The starting design is a 63-residue minibinder with two helices, modelled against a PadR family transcriptional regulator.

Target: MQDKIILGLLLDGDKSSYDLQKTMEKSTGYFYNASQGSIQPALKKLMNNRQVTCSEEYQGERVKKVYQMTEEGKKEFFNWASQSIALEKPRDPALVKMYFFNYVEPDRKIELIEQYLHEIKAVIAAMTMMKQMSLEQIAKIQESLDTGKIESRMATLQFGLDYYTFLNEWYEKYLKQLKNDTGKDPAHD

Starting design: MSEEEEEEEDEEEFEERDKLWKEAMSLFRKAARTASQGNTPENKKAVEEYQEAAGKILKKLFD

Structure prediction before any mutation:
Amino acid sequence: MQDKIILGLLLDGDKSSYDLQKTMEKSTGYFYNASQGSIQPALKKLMNNRQVTCSEEYQGERVKKVYQMTEEGKKEFFNWASQSIALEKPRDPALVKMYFFNYVEPDRKIELIEQYLHEIKAVIAAMTMMKQMSLEQIAKIQESLDTGKIESRMATLQFGLDYYTFLNEWYEKYLKQLKNDTGKDPAHD
Amino acid sequence: MSEEEEEEEDEEEFEERDKLWKEAMSLFRKAARTASQGNTPENKKAVEEYQEAAGKILKKLFD
Repeated sequence: MQDKIILGLLLDGDKSSYDLQKTMEKSTGYFYNASQGSIQPALKKLMNNRQVTCSEEYQGERVKKVYQMTEEGKKEFFNWASQSIALEKPRDPALVKMYFFNYVEPDRKIELIEQYLHEIKAVIAAMTMMKQMSLEQIAKIQESLDTGKIESRMATLQFGLDYYTFLNEWYEKYLKQLKNDTGKDPAHD
Repeated sequence: MSEEEEEEEDEEEFEERDKLWKEAMSLFRKAARTASQGNTPENKKAVEEYQEAAGKILKKLFD
């Protein structure tokens, strides 16, 4: 998957590995684990397949490697982009643990869910700030705006905020249910 | 620059950015935990301080 992301980012222009890593963190990192390690293996694969080339740029005495998409890379990206969207199997470690919650003490269940809600709220706060910073950067663009590109990138970010917002709401309700069960709350009966 | 030196430099840069991400997330978690302990003036101030510090780290990652 990293290889497709790299090809897509190179459509905007030639980029260093630093620029690629930085851009992936801003826009795709929280949905696709683009940081499952260095992007160097993916870059090497793309170069071996002649989908990307690498050149050297000099900034005084400094040398940095800049990557370019080839015509083969462009054709591969557009072919992939036009393919059907595959429905991936969900993989949620929290749901697996909850499937076995009958083996966990009632007070410990509450503690675990409260801690998980803190994690969810932290992600929402971070993504909210990232959205705000992205909107500020868009507002500063002096070039002609590519509204389609902006809409696509902001839609995936907004999807992430909506996803974690739903998780927060769902786990808040679940936590309330756990507290009622453990307290034998008469108000619920 | 040799292939080995390039790979080592990229790994160090990745690790530095990953450390900053973890630090920012730790501060957001502290803010969330503090907010859950009550809406006192002291807690509100601490939440704002944690979020401001986290935001500064995020700005470094964006720049």

The binder's long first helix supplies most of the interface. Its acidic beginning pairs with target K44 and K65, and its W21 hydrogen-bonds to target E25. Further along, binder M25, F28, R29 and A32 lie against the target helix running from H118 to M129. From the second helix, binder L58 and F62 cover a neighbouring, methionine-rich surface.

All structures and outcomes here come from computation, and no affinity has been measured. Edits always refer to binder residues, and each candidate is compared with the baseline, the best design so far.

The first candidate combines M1L, E7M, R29E and F62Y, and predicted binding is greatly reduced. No reliable pose emerges. The edits remove the partners of target K44 and E119 from their salt bridges and add a hydroxyl to a packed ring, but their effects cannot be separated.

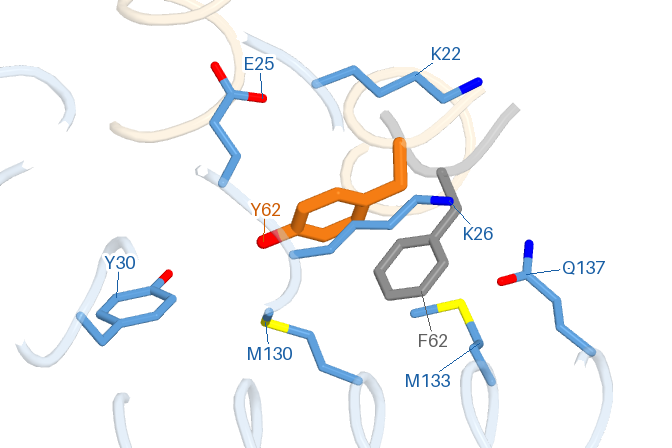
F62Y, overlaid on the earlier pose near target K26, M130 and M133, with the old side chain gray, the new one orange and target residues blue. Here and below, any dashes link polar atoms that lie close in one sampled model; the text goes by what most predictions agree on, which may be fewer bonds.

With E7D and F28L, predicted binding is improved. The shorter aspartate keeps the salt bridge to target K44 and adds one to K65. Leucine gives up target M129 but still rests on A122, A125 and A126, a flat alanine surface that may suit a compact side chain. Both edits enter the baseline.

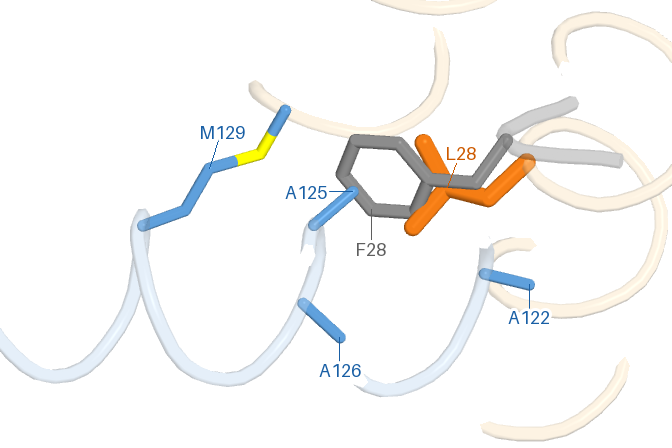
F28L beside target A122, A125, A126 and M129.

M25F with D63Y is predicted to be strongly deleterious, leaving no trustworthy pose. The flexible methionine lies on target A122 and V123, where a rigid ring may not fit. Alternatively, the cost may come from losing an acidic side chain near target K22.

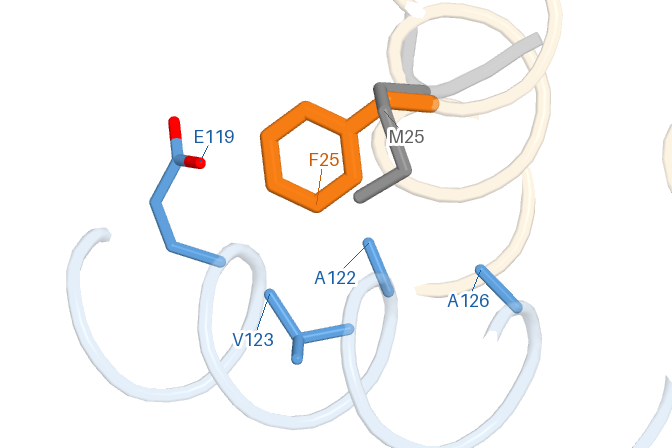
M25F, overlaid on the earlier pose near target E119, A122, V123 and A126.

Next come D7N, E13R, W21F and L28I, and predicted binding is sharply reduced, again without a dependable pose. Asparagine lacks the charge that pairs with target K44 and K65, and phenylalanine lacks the ring NH that bonds to target E25. Either loss could contribute.

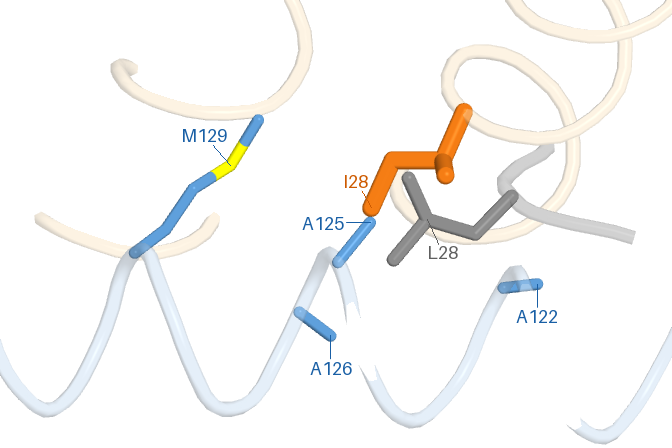
L28I with target A122, A125, A126 and M129.

F62M and D63N together are predicted to be neutral, and the baseline stays. Methionine still touches target K26, M130 and M133, though it misses S134 and Q137. The hydrogen bonds to target K26 and K22 survive, as is reasonable for bonds involving the backbone.

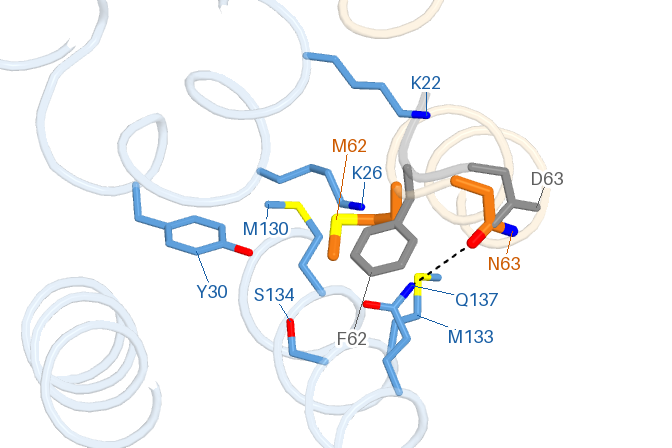
F62M and D63N near target K22, K26, M130 and M133.

For F14H, A32M, R33Q and F62W, predicted binding is reduced. Histidine leaves target Q21 and S38 for G37, and the bulky tryptophan loses target M130. Positions 32 and 33 keep their partners, but binder D7 loses its bridge to target K65. The cost may be spread across these changes.

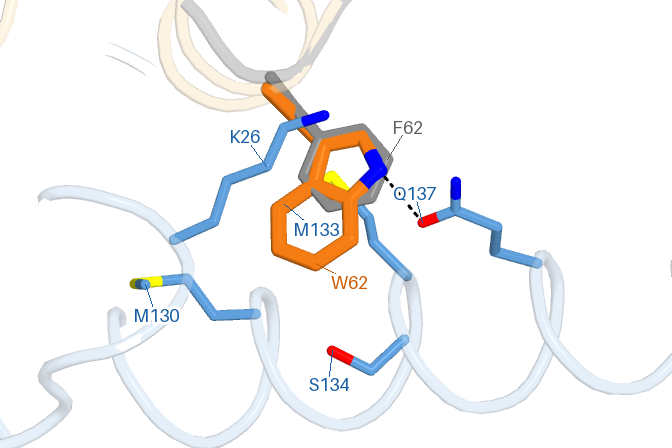
F62W among target K26, M130, M133, S134 and Q137.

The combination of E5D, E6F, F14L and D18R is predicted to be beneficial. Phenylalanine 6 trades a salt bridge with target K65, and a likely repulsion from E56, for packing on strand residues R62 and V63. Leucine 14 sits against target Y18 and Q21. Position 18, previously almost idle, now forms a salt bridge with target E25, while position 5 remains unengaged.

The pose also shifts, so that binder E9 pairs with target R62 and binder D7 leaves target K44. No single edit can take the credit, and all four join the baseline.

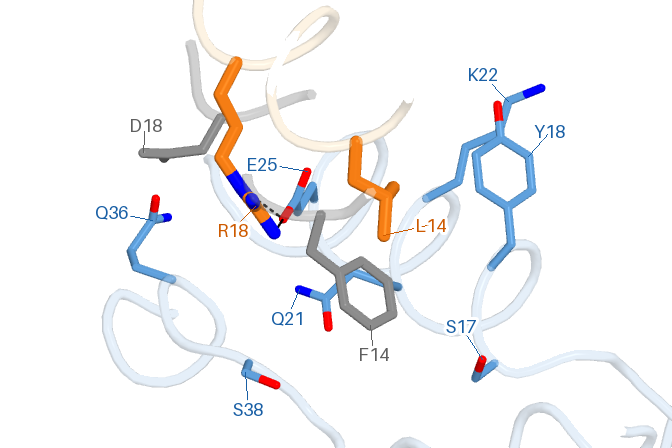
F14L and D18R near target Y18, Q21, K22 and E25.

E3D with L58A reduces predicted binding. Aspartate no longer reaches target K65. Alanine loses the leucine's packing on target A126 and M129 and only grazes M133, probably leaving this hydrophobic patch underfilled.

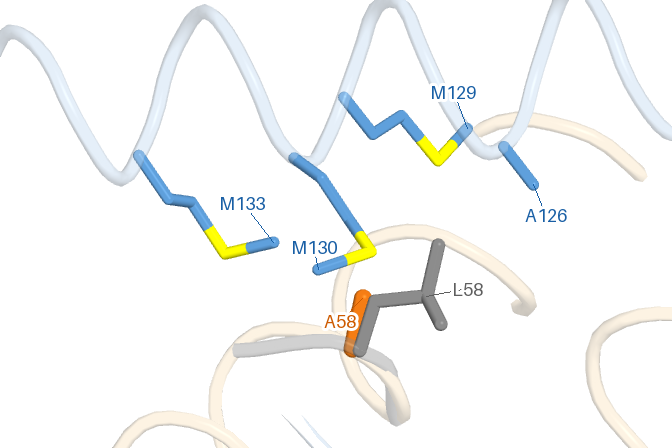
L58A opposite target A126, M129, M130 and M133.

Predicted binding is also reduced by E9M, E11A, R29Q and L58Y. Tyrosine extends the packing to target M130, but positions 9 and 29 lose their salt bridges to target R62 and E119. Binder R17 replaces R18 as the partner of target E25. Broader contact at one position does not guarantee a better interface.

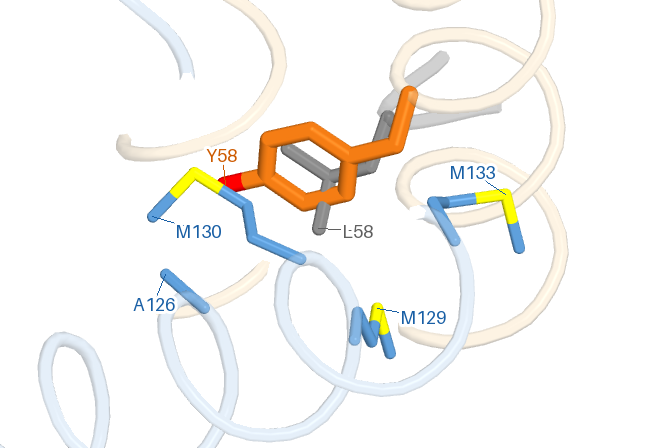
L58Y beside target A126, M129, M130 and M133.

D10E and F62Q leave predicted binding unchanged. Glutamate stays against target Y18. Glutamine covers less surface than the ring does, but keeps the backbone bond to target K26 and adds a hydrogen bond to Q137, which may compensate. The baseline is retained.

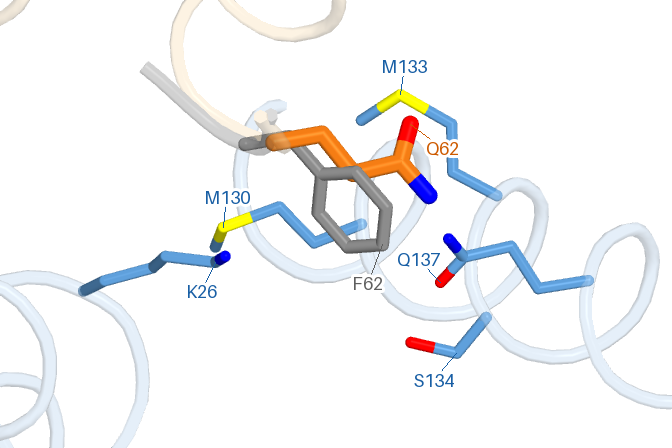
F62Q with target K26, M133, S134 and Q137.

A candidate carrying D5V, M25I, A32P and Q51I is predicted to be deleterious. Valine picks up target K65, but isoleucine 25 only brushes the surface near target A122, and position 51 stays peripheral. Proline lacks the backbone NH a helix needs, which may explain why binder S36, a turn away, loses its hydrogen bond to target H118.

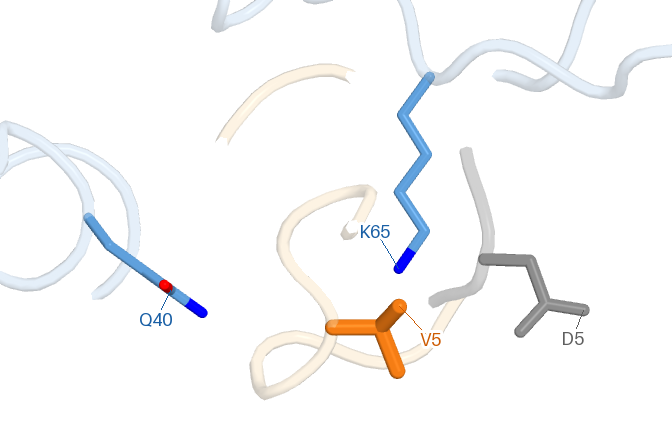
D5V near target Q40 and K65, with the old binder overlaid on the new pose.

Under L58P and L61F, predicted binding is greatly reduced. Proline touches target M133 instead of A126 and M129, while position 61 still makes little contact. Binder F62 loses both its backbone bond to target K26 and its packing on S134, suggesting that the proline disturbs the end of the second helix.

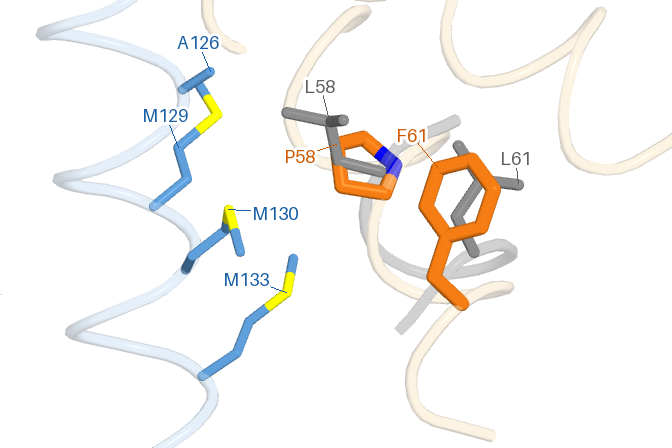
L58P and L61F, with target A126, M129, M130 and M133.

E11W, L28F, L58R and F62Y are together predicted to be strongly deleterious. Tryptophan finds no steady partner, phenylalanine regains target M129, and tyrosine adds a hydrogen bond to target S134. The clearest loss is at position 58, where a charged arginine barely meets the nonpolar patch that leucine covers.

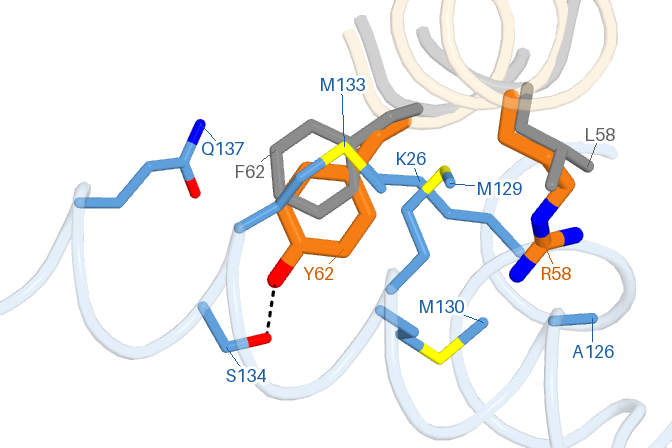
F62Y and L58R near target K26, A126, M129, M133 and S134.

Pairing M1L with L28F reduces predicted binding. The terminal leucine only skims target E56. The ring again adds target M129 to the alanine contacts, while target E25 switches from binder R18 to R17. Along with the earlier F28L result, this suggests a preference for leucine, although neither comparison isolates it.

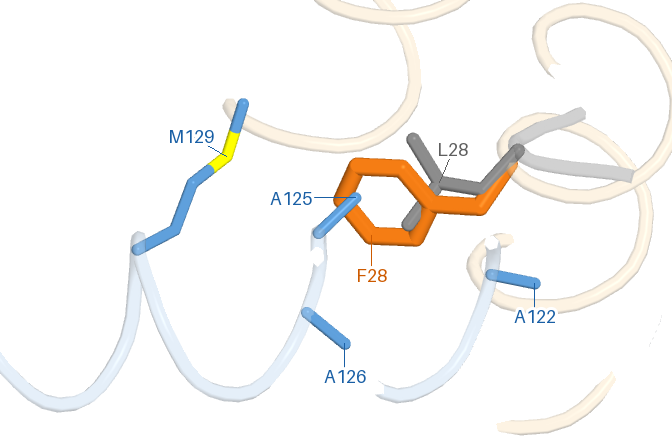
L28F against target A122, A125, A126 and M129.

The predicted effect of R29E and L58I is neutral, so neither is kept. Isoleucine preserves hydrophobic packing, touching target A126 and M133. Glutamate replaces the salt bridge to target E119 with a like-charge encounter. The contacts do not explain why this is tolerated, but the bridge appears dispensable in this setting.

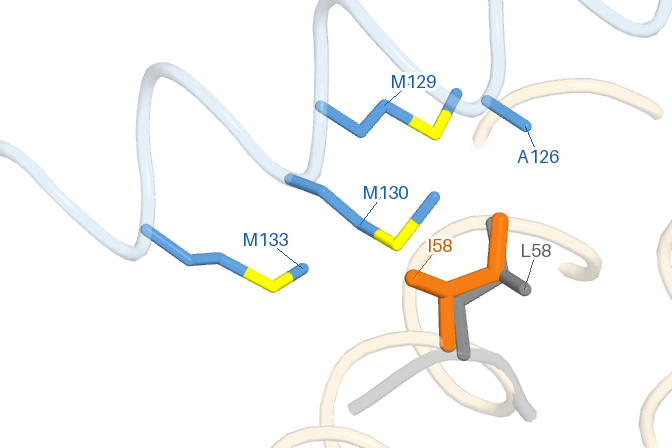
L58I facing target A126, M129, M130 and M133.

With F6V, R33K, G55M and K59E, predicted binding is unchanged and the baseline stands. Valine still packs on target R62 and V63, so a ring seems unnecessary there. Positions 33 and 59 keep target H118 and M133 respectively, and the new methionine reaches target M129 without a net gain.

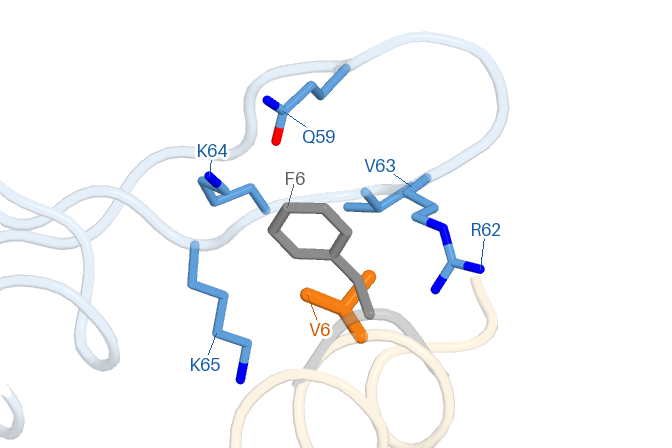
F6V alongside target R62, V63, K64 and K65.

M1Y and Q51A are predicted to be neutral. Position 1 has no steady contact before or after, and position 51 stays at the fringe of target M129, so there is little interaction to lose.

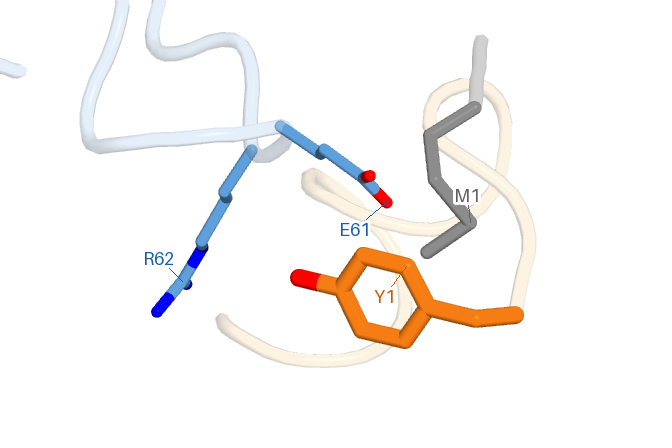
M1Y near target E61 and R62, with the old binder overlaid on the new pose.

The best design therefore carries E5D, E6F, E7D, F14L, D18R and F28L. Its predicted binding is greatly improved over the start, and its interface is modelled with confidence.

Final design: MSEEDFDEEDEEELEERRKLWKEAMSLLRKAARTASQGNTPENKKAVEEYQEAAGKILKKLFD

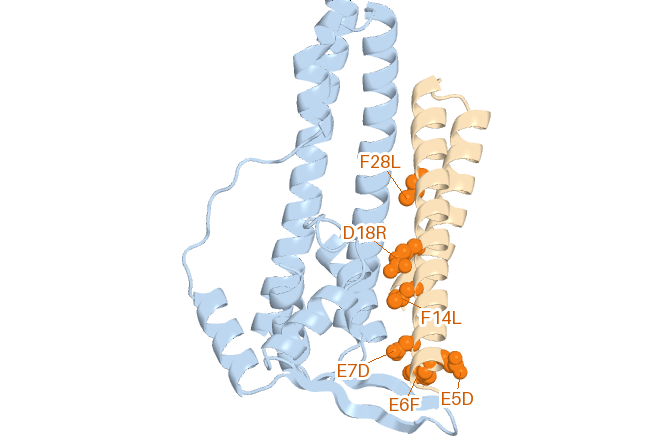
The final complex, with the target pale blue, the binder pale orange and side chains that differ from the start shown as orange spheres.

The predictions favor medium-sized hydrophobic side chains against the target's alanine- and methionine-rich helix: binder M25 on target A122 and V123, leucine at 28 on the alanines, and leucine or isoleucine at 58 over target A126. Binder position 62 accepts phenylalanine, methionine or glutamine, each keeping the backbone bond to target K26.

Nearer the binder's beginning, the favored arrangement has phenylalanine or valine at 6 on the target strand, leucine at 14 against target Y18 and Q21, and arginine at 18 opposite target E25. Binder E9 and D63 complement target R62 and K22.

The predictions argue against proline within either helix, alanine, arginine or tyrosine at 58, phenylalanine or isoleucine at 25 and 28, and tyrosine or tryptophan at 62. Because every candidate changes several residues at once, these preferences remain inferences.